Scientist: What surface does this minibinder cover on its target, an arrestin-like N-terminal domain-containing protein from a marine sediment metagenome?

The target is: MYGLRINTIESLLQGIGVAALPGEKLTVMVGDTVRVHLAVEYRGPAIDGEIHVSYGRQDTWFNEDGNKQSDTPVHFDQSMDWVPYEIACDVPIGGSPGSNYDLYVKIMGVPGPDIFSPTLLNVLDVLGVAEFRDFEITSYEKV

The starting binder is: QNFEGYPFSKEILDPIRGNFLDMVDFIREHKLAKMSEKSRAEFEAYVAKDEKWFAEQYAKVAAQ

Colleague: It covers a largely nonpolar patch of strands and loops. The binder's two helices share the target's W61, P113 and F116, helix 1 also reaches target I115, T119 and L121, and the N-terminal loop rests on target P45 and P111. All structures and outcomes here are computed predictions, not laboratory measurements.

Scientist: The first trial changes the binder's I to T at position 27 and Y to P at position 46. What happens?

Colleague: The pair is predicted to weaken binding. Originally both residues touch target W61, and Y46 also meets target F116. The variant cannot be placed reliably, but proline probably disrupts helix 2, and threonine offers less nonpolar surface. The starting design remains the incumbent, our best so far.

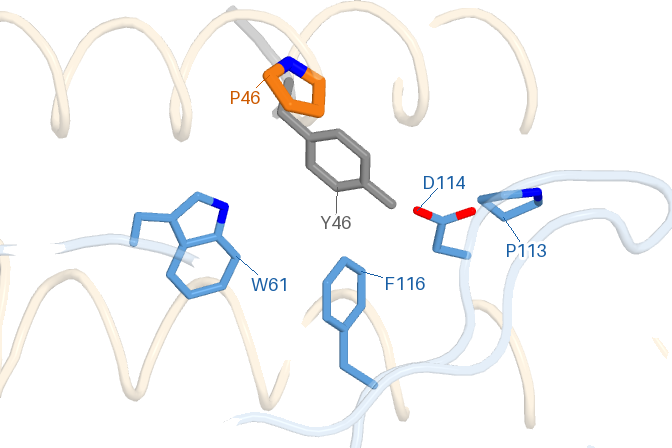
Y to P at position 46 near target W61 and F116, with the old side chain gray, the new one orange and target residues blue. These views use one predicted model apiece and draw its polar contacts as dashes; the description keeps to bonds found in a majority of the models.

Scientist: What about E to D at position 42 and D to Y at position 50?

Colleague: These helix 2 substitutions are predicted to strengthen binding, and both enter the incumbent. Position 42 gives up a marginal contact with target W61. Where D50 only grazes target P113, Y50 lies against G112 and P113, and a flat ring plausibly suits that glycine-proline surface. Binder P15 and F20 also gain contacts with target W82 and P113, respectively.

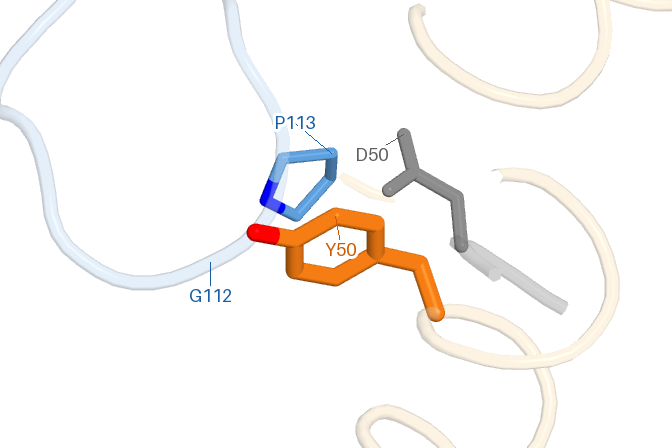
D to Y at position 50, beside target G112 and P113.

Scientist: And Q to E at position 1 with Y to D at position 50?

Colleague: That is predicted to be harmful. Position 1 has no lasting contact either way, while position 50 largely leaves the target loop and binder F20 loses target P113. Since binder D42 is still present, this suggests the tyrosine drives the earlier gain.

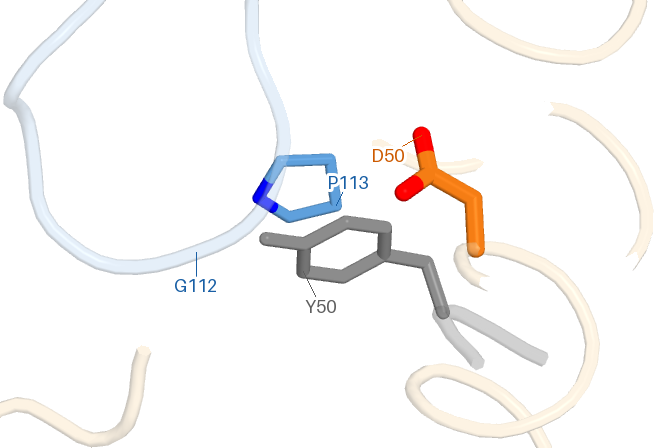
Y to D at position 50, beside target G112 and P113.

Scientist: How do N to R at position 19 and F to S at position 26 fare?

Colleague: They are predicted to weaken binding greatly. In helix 1, N19 touches target I115 and hydrogen bonds to the backbone of F116; arginine meets target Y2 instead. Small, polar serine loses the hold F26 has on target T119 and L121. Either loss could matter.

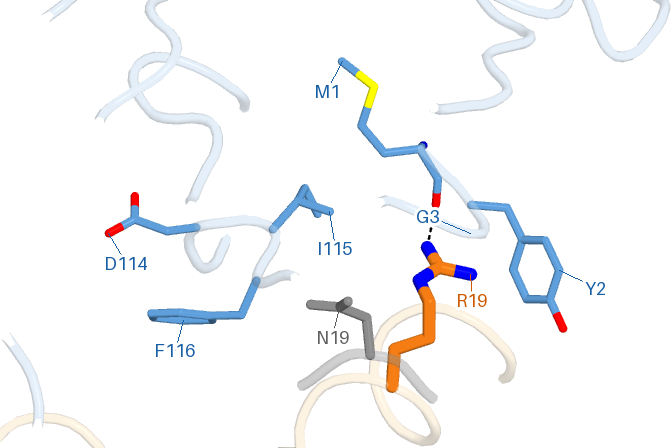
N to R at position 19, with target Y2, I115 and F116.

Scientist: What follows from P to A at position 15 and F to Y at position 54?

Colleague: Binding is predicted to weaken sharply. Position 15 moves from target W82 to Y2. Position 54 still touches target P113, but binder F8, I16 and F20 lose contacts with that loop, hinting that the binder sits differently.

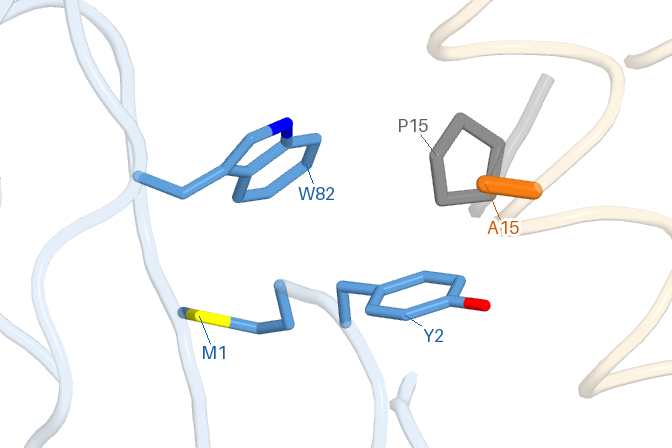
P to A at position 15, with target Y2 and W82.

Scientist: Take F to I at position 43 and W to T at position 53.

Colleague: The pair is predicted to be very harmful. In the incumbent's helix 2, F43 leans on target W61, and W53 covers target G112 and P113. The variant has no dependable placement. Both replacements are smaller and beta-branched, which could cost contact area and helix stability.

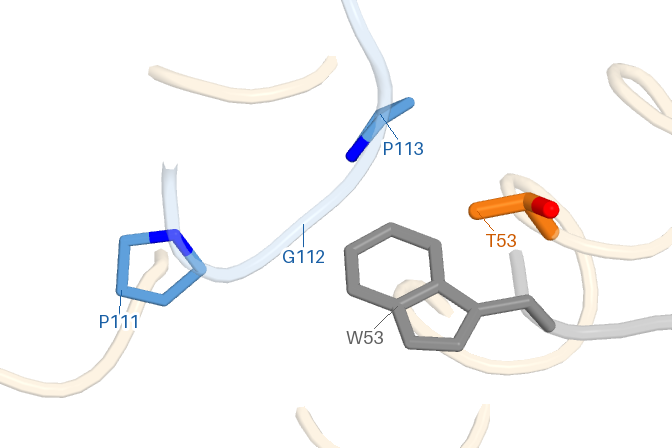
W to T at position 53, with target P111, G112 and P113.

Scientist: What of Q to R at position 1 and F to W at position 3?

Colleague: These are predicted to be harmless, with no clear gain, so the incumbent stays. Unlike glutamine, R1 brushes target G109 and V110. W3 keeps the phenylalanine's contacts with target I47 and P111 and adds P45, while binder P15 loses target W82. More bulk in this loop seems to offer little.

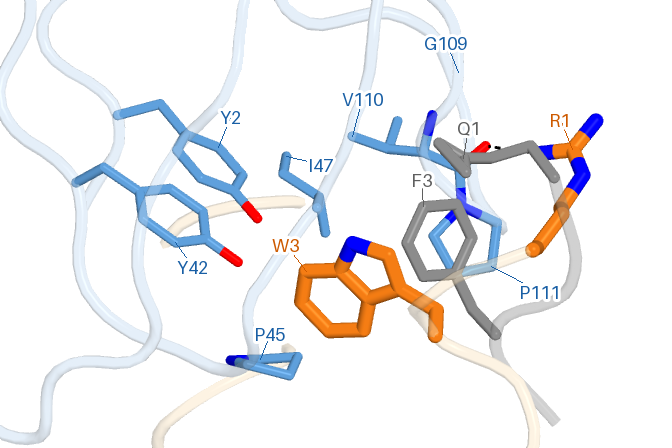
F to W at position 3 and Q to R at position 1, with target P45, I47, V110 and P111.

Scientist: And F to T at position 20 with F to I at position 54?

Colleague: Together they are predicted to weaken binding severely. The two phenylalanines, one from each helix, converge on target P113. The new contacts are too uncertain to read, but removing both rings may dismantle the seat for that proline.

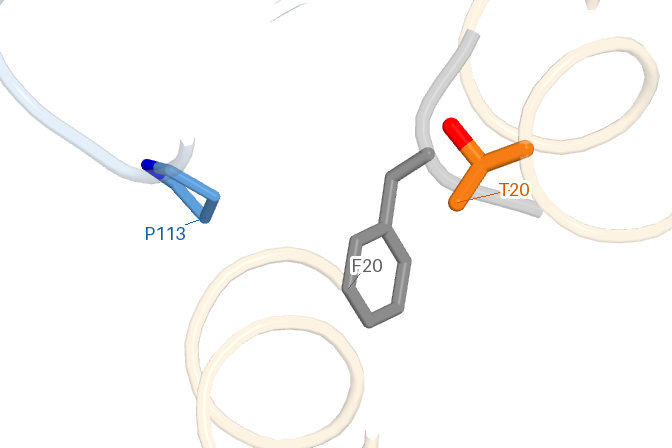
F to T at position 20, beside target P113.

Scientist: How does the trial with F to L at position 26 and Y to W at position 46 go?

Colleague: It is predicted to be very harmful. L26 keeps target T119 but loses L121. W46 touches target W61 and F116, yet lacks the tyrosine's hydrogen bond to the backbone of target D114. Shorter reach at 26 or extra bulk at 46 could be responsible.

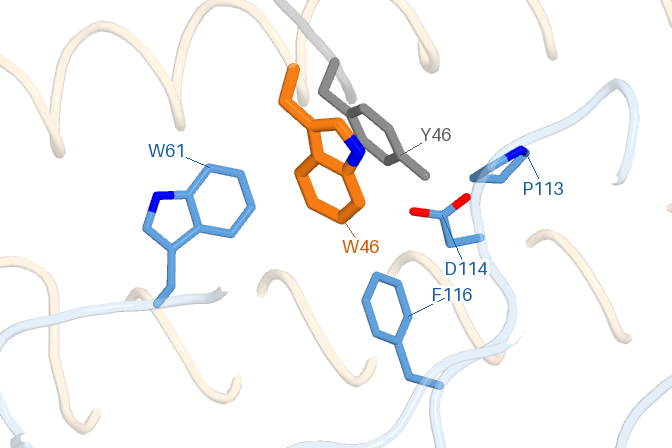
Y to W at position 46, with target W61, D114 and F116.

Scientist: What about E to Y at position 11 and F to I at position 26?

Colleague: They are predicted to weaken binding. Position 11 exchanges a backbone hydrogen bond with target R43 for packing against it. I26 only skims target P118 and T119 and misses L121. Serine, leucine and isoleucine all lose that leucine contact, suggesting phenylalanine's reach matters, though each comes with another substitution.

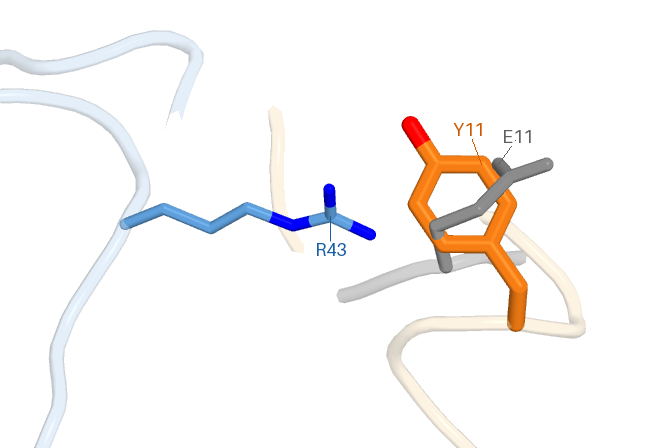
E to Y at position 11, beside target R43.

Scientist: And M to H at position 23 with S to D at position 39?

Colleague: This pair is predicted to be helpful, and both are carried forward. H23 keeps the methionine's contact with target F116 but drops W61. D39, in helix 2, grazes target D59 and T60, where serine has no stable contact. Binder P15 gains target Y2, and binder Y46 loses its hydrogen bond. These contacts do not clearly explain the gain.

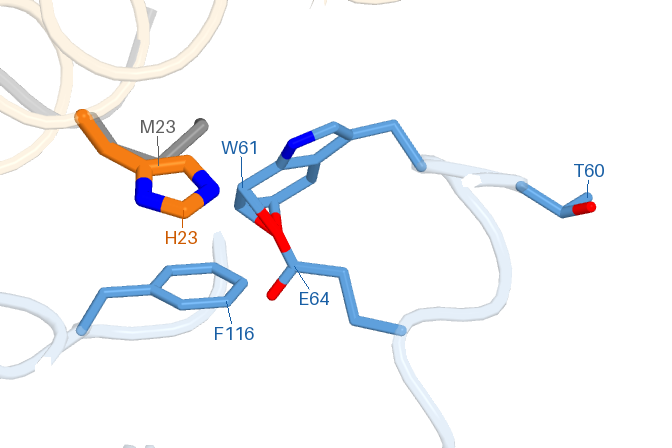
M to H at position 23, with target W61, E64 and F116.

Scientist: What do F to L at position 3 and I to V at position 16 do?

Colleague: They are predicted to be harmless, leaving the incumbent in place. F3 touches target P45, I47, V110 and P111, whereas leucine hardly reaches P45, so those contacts appear dispensable. Valine, like isoleucine, rests on target I115.

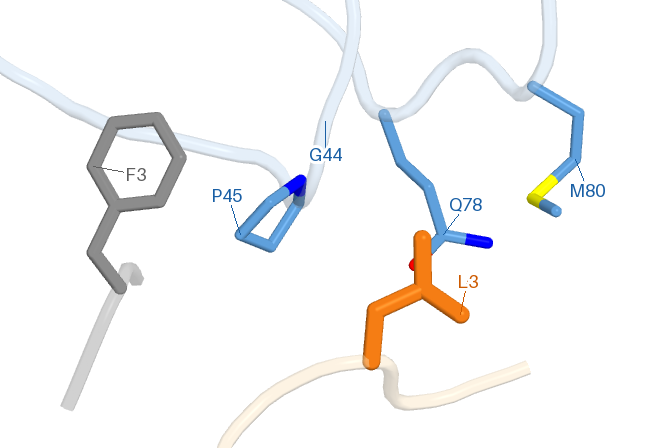
F to L at position 3 near target G44 and P45, with the old binder laid onto the new pose.

Scientist: Take I to L at position 27 and F to Y at position 54.

Colleague: That is predicted to weaken binding greatly. Each position keeps its target partner, W61 and P113 respectively, although binder I16 loses target I115. The contacts explain little, but Y54 now features in two large setbacks, so its hydroxyl may be hard to accommodate.

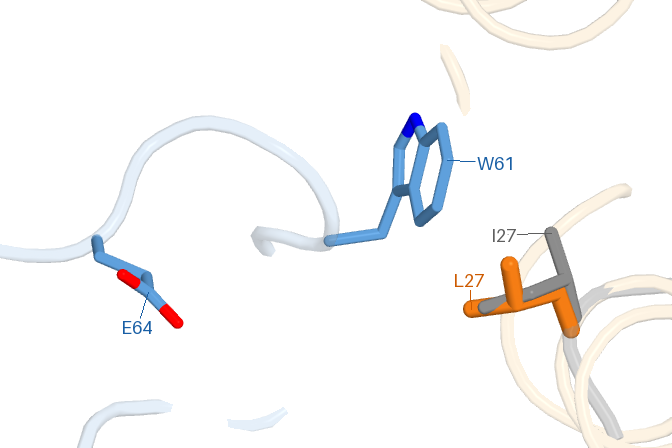
I to L at position 27, with target W61 and E64.

Scientist: How about E to I at position 11 with I to L at position 27?

Colleague: The combination is predicted to be harmless, but no better, and is not kept. I11 replaces a salt bridge to target R43 with packing against R43 and W82, and L27 still meets target W61. This points to Y54 as the previous trial's problem, unless I11 masks a cost of leucine.

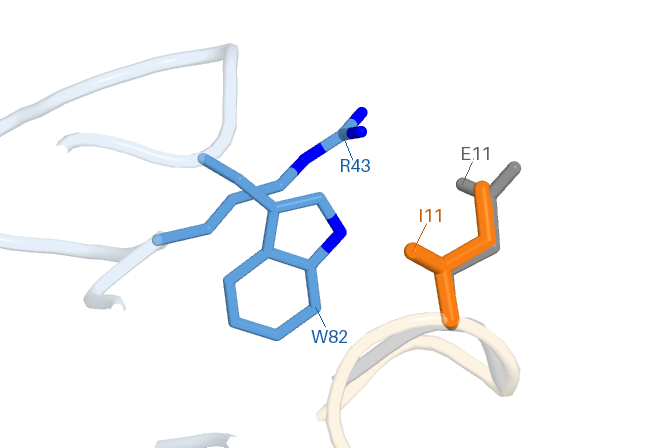
E to I at position 11, with target R43 and W82.

Scientist: What happens with P to Y at position 15 and H to W at position 23?

Colleague: These are predicted to be harmful. Y15 retains target Y2 and W82, and W23 adds target W61 to F116. Despite some gains elsewhere, binder I16 and N19 lose target I115, and N19 loses its hydrogen bond. The larger rings may lift helix 1 off that strand.

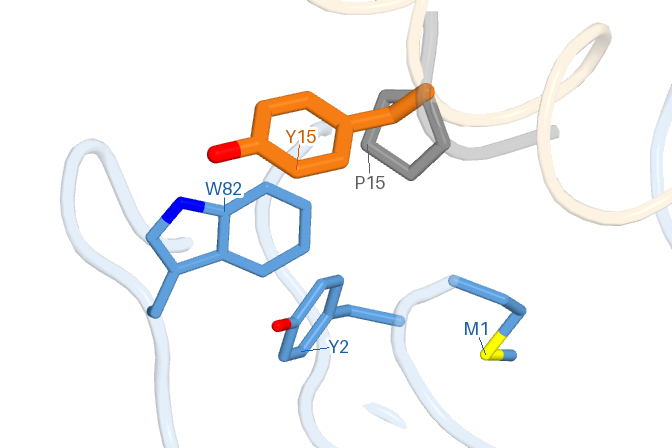
P to Y at position 15, with target Y2 and W82.

Scientist: And I to M at position 27 with K to L at position 31?

Colleague: Binding is predicted to weaken. M27 stays on target W61, but L31 touches target Q58 in place of the lysine's salt bridge to target D102. Binder P15 and M35 also lose target Y2 and W61, respectively. The missing charge is a plausible cause, though it is not isolated.

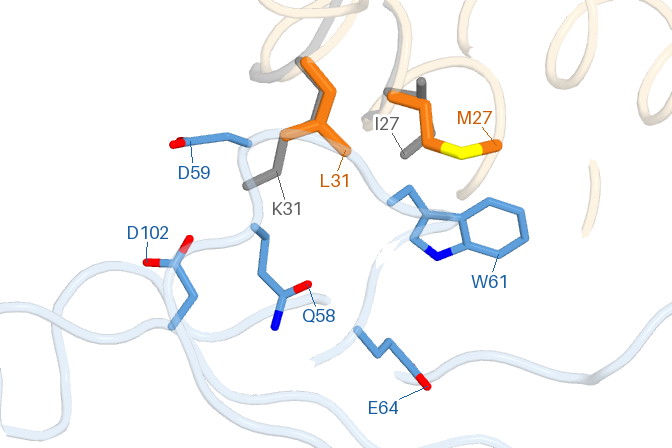
K to L at position 31 and I to M at position 27, with target Q58, W61 and D102.

Scientist: Which design comes out best overall?

Colleague: The one carrying M to H at position 23, S to D at position 39, E to D at position 42 and D to Y at position 50. It is predicted to bind far better than the start.

Its sequence is: QNFEGYPFSKEILDPIRGNFLDHVDFIREHKLAKMSEKDRADFEAYVAKYEKWFAEQYAKVAAQ

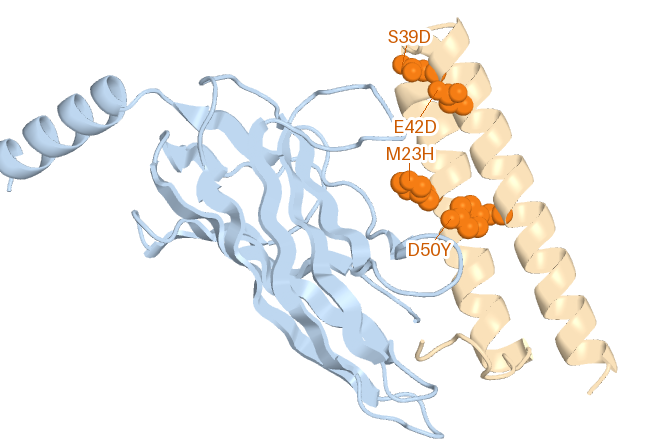
The final complex, with the target pale blue, the binder pale orange and side chains that differ from the start as orange spheres.

Scientist: So what does this target want from a binder?

Colleague: The predictions favor aromatic rings around the target's P111 to P113 loop: binder Y50 most clearly, alongside F20, W53 and F54. Along helix 1 they favor N19 for bonding to the target backbone, F26 for reaching target L121, a nonpolar residue at 27 against target W61, and K31 opposite target D102. Binder H23 and D39 are favored as a pair, while positions 1, 3, 11 and 16 tolerate some change.

They disfavor shrinking the rings at 20, 26, 43, 53 and 54, tyrosine at 54, proline or tryptophan at 46, and enlarging 15 and 23 together. Because every trial pairs two substitutions, each preference at a single position remains an inference.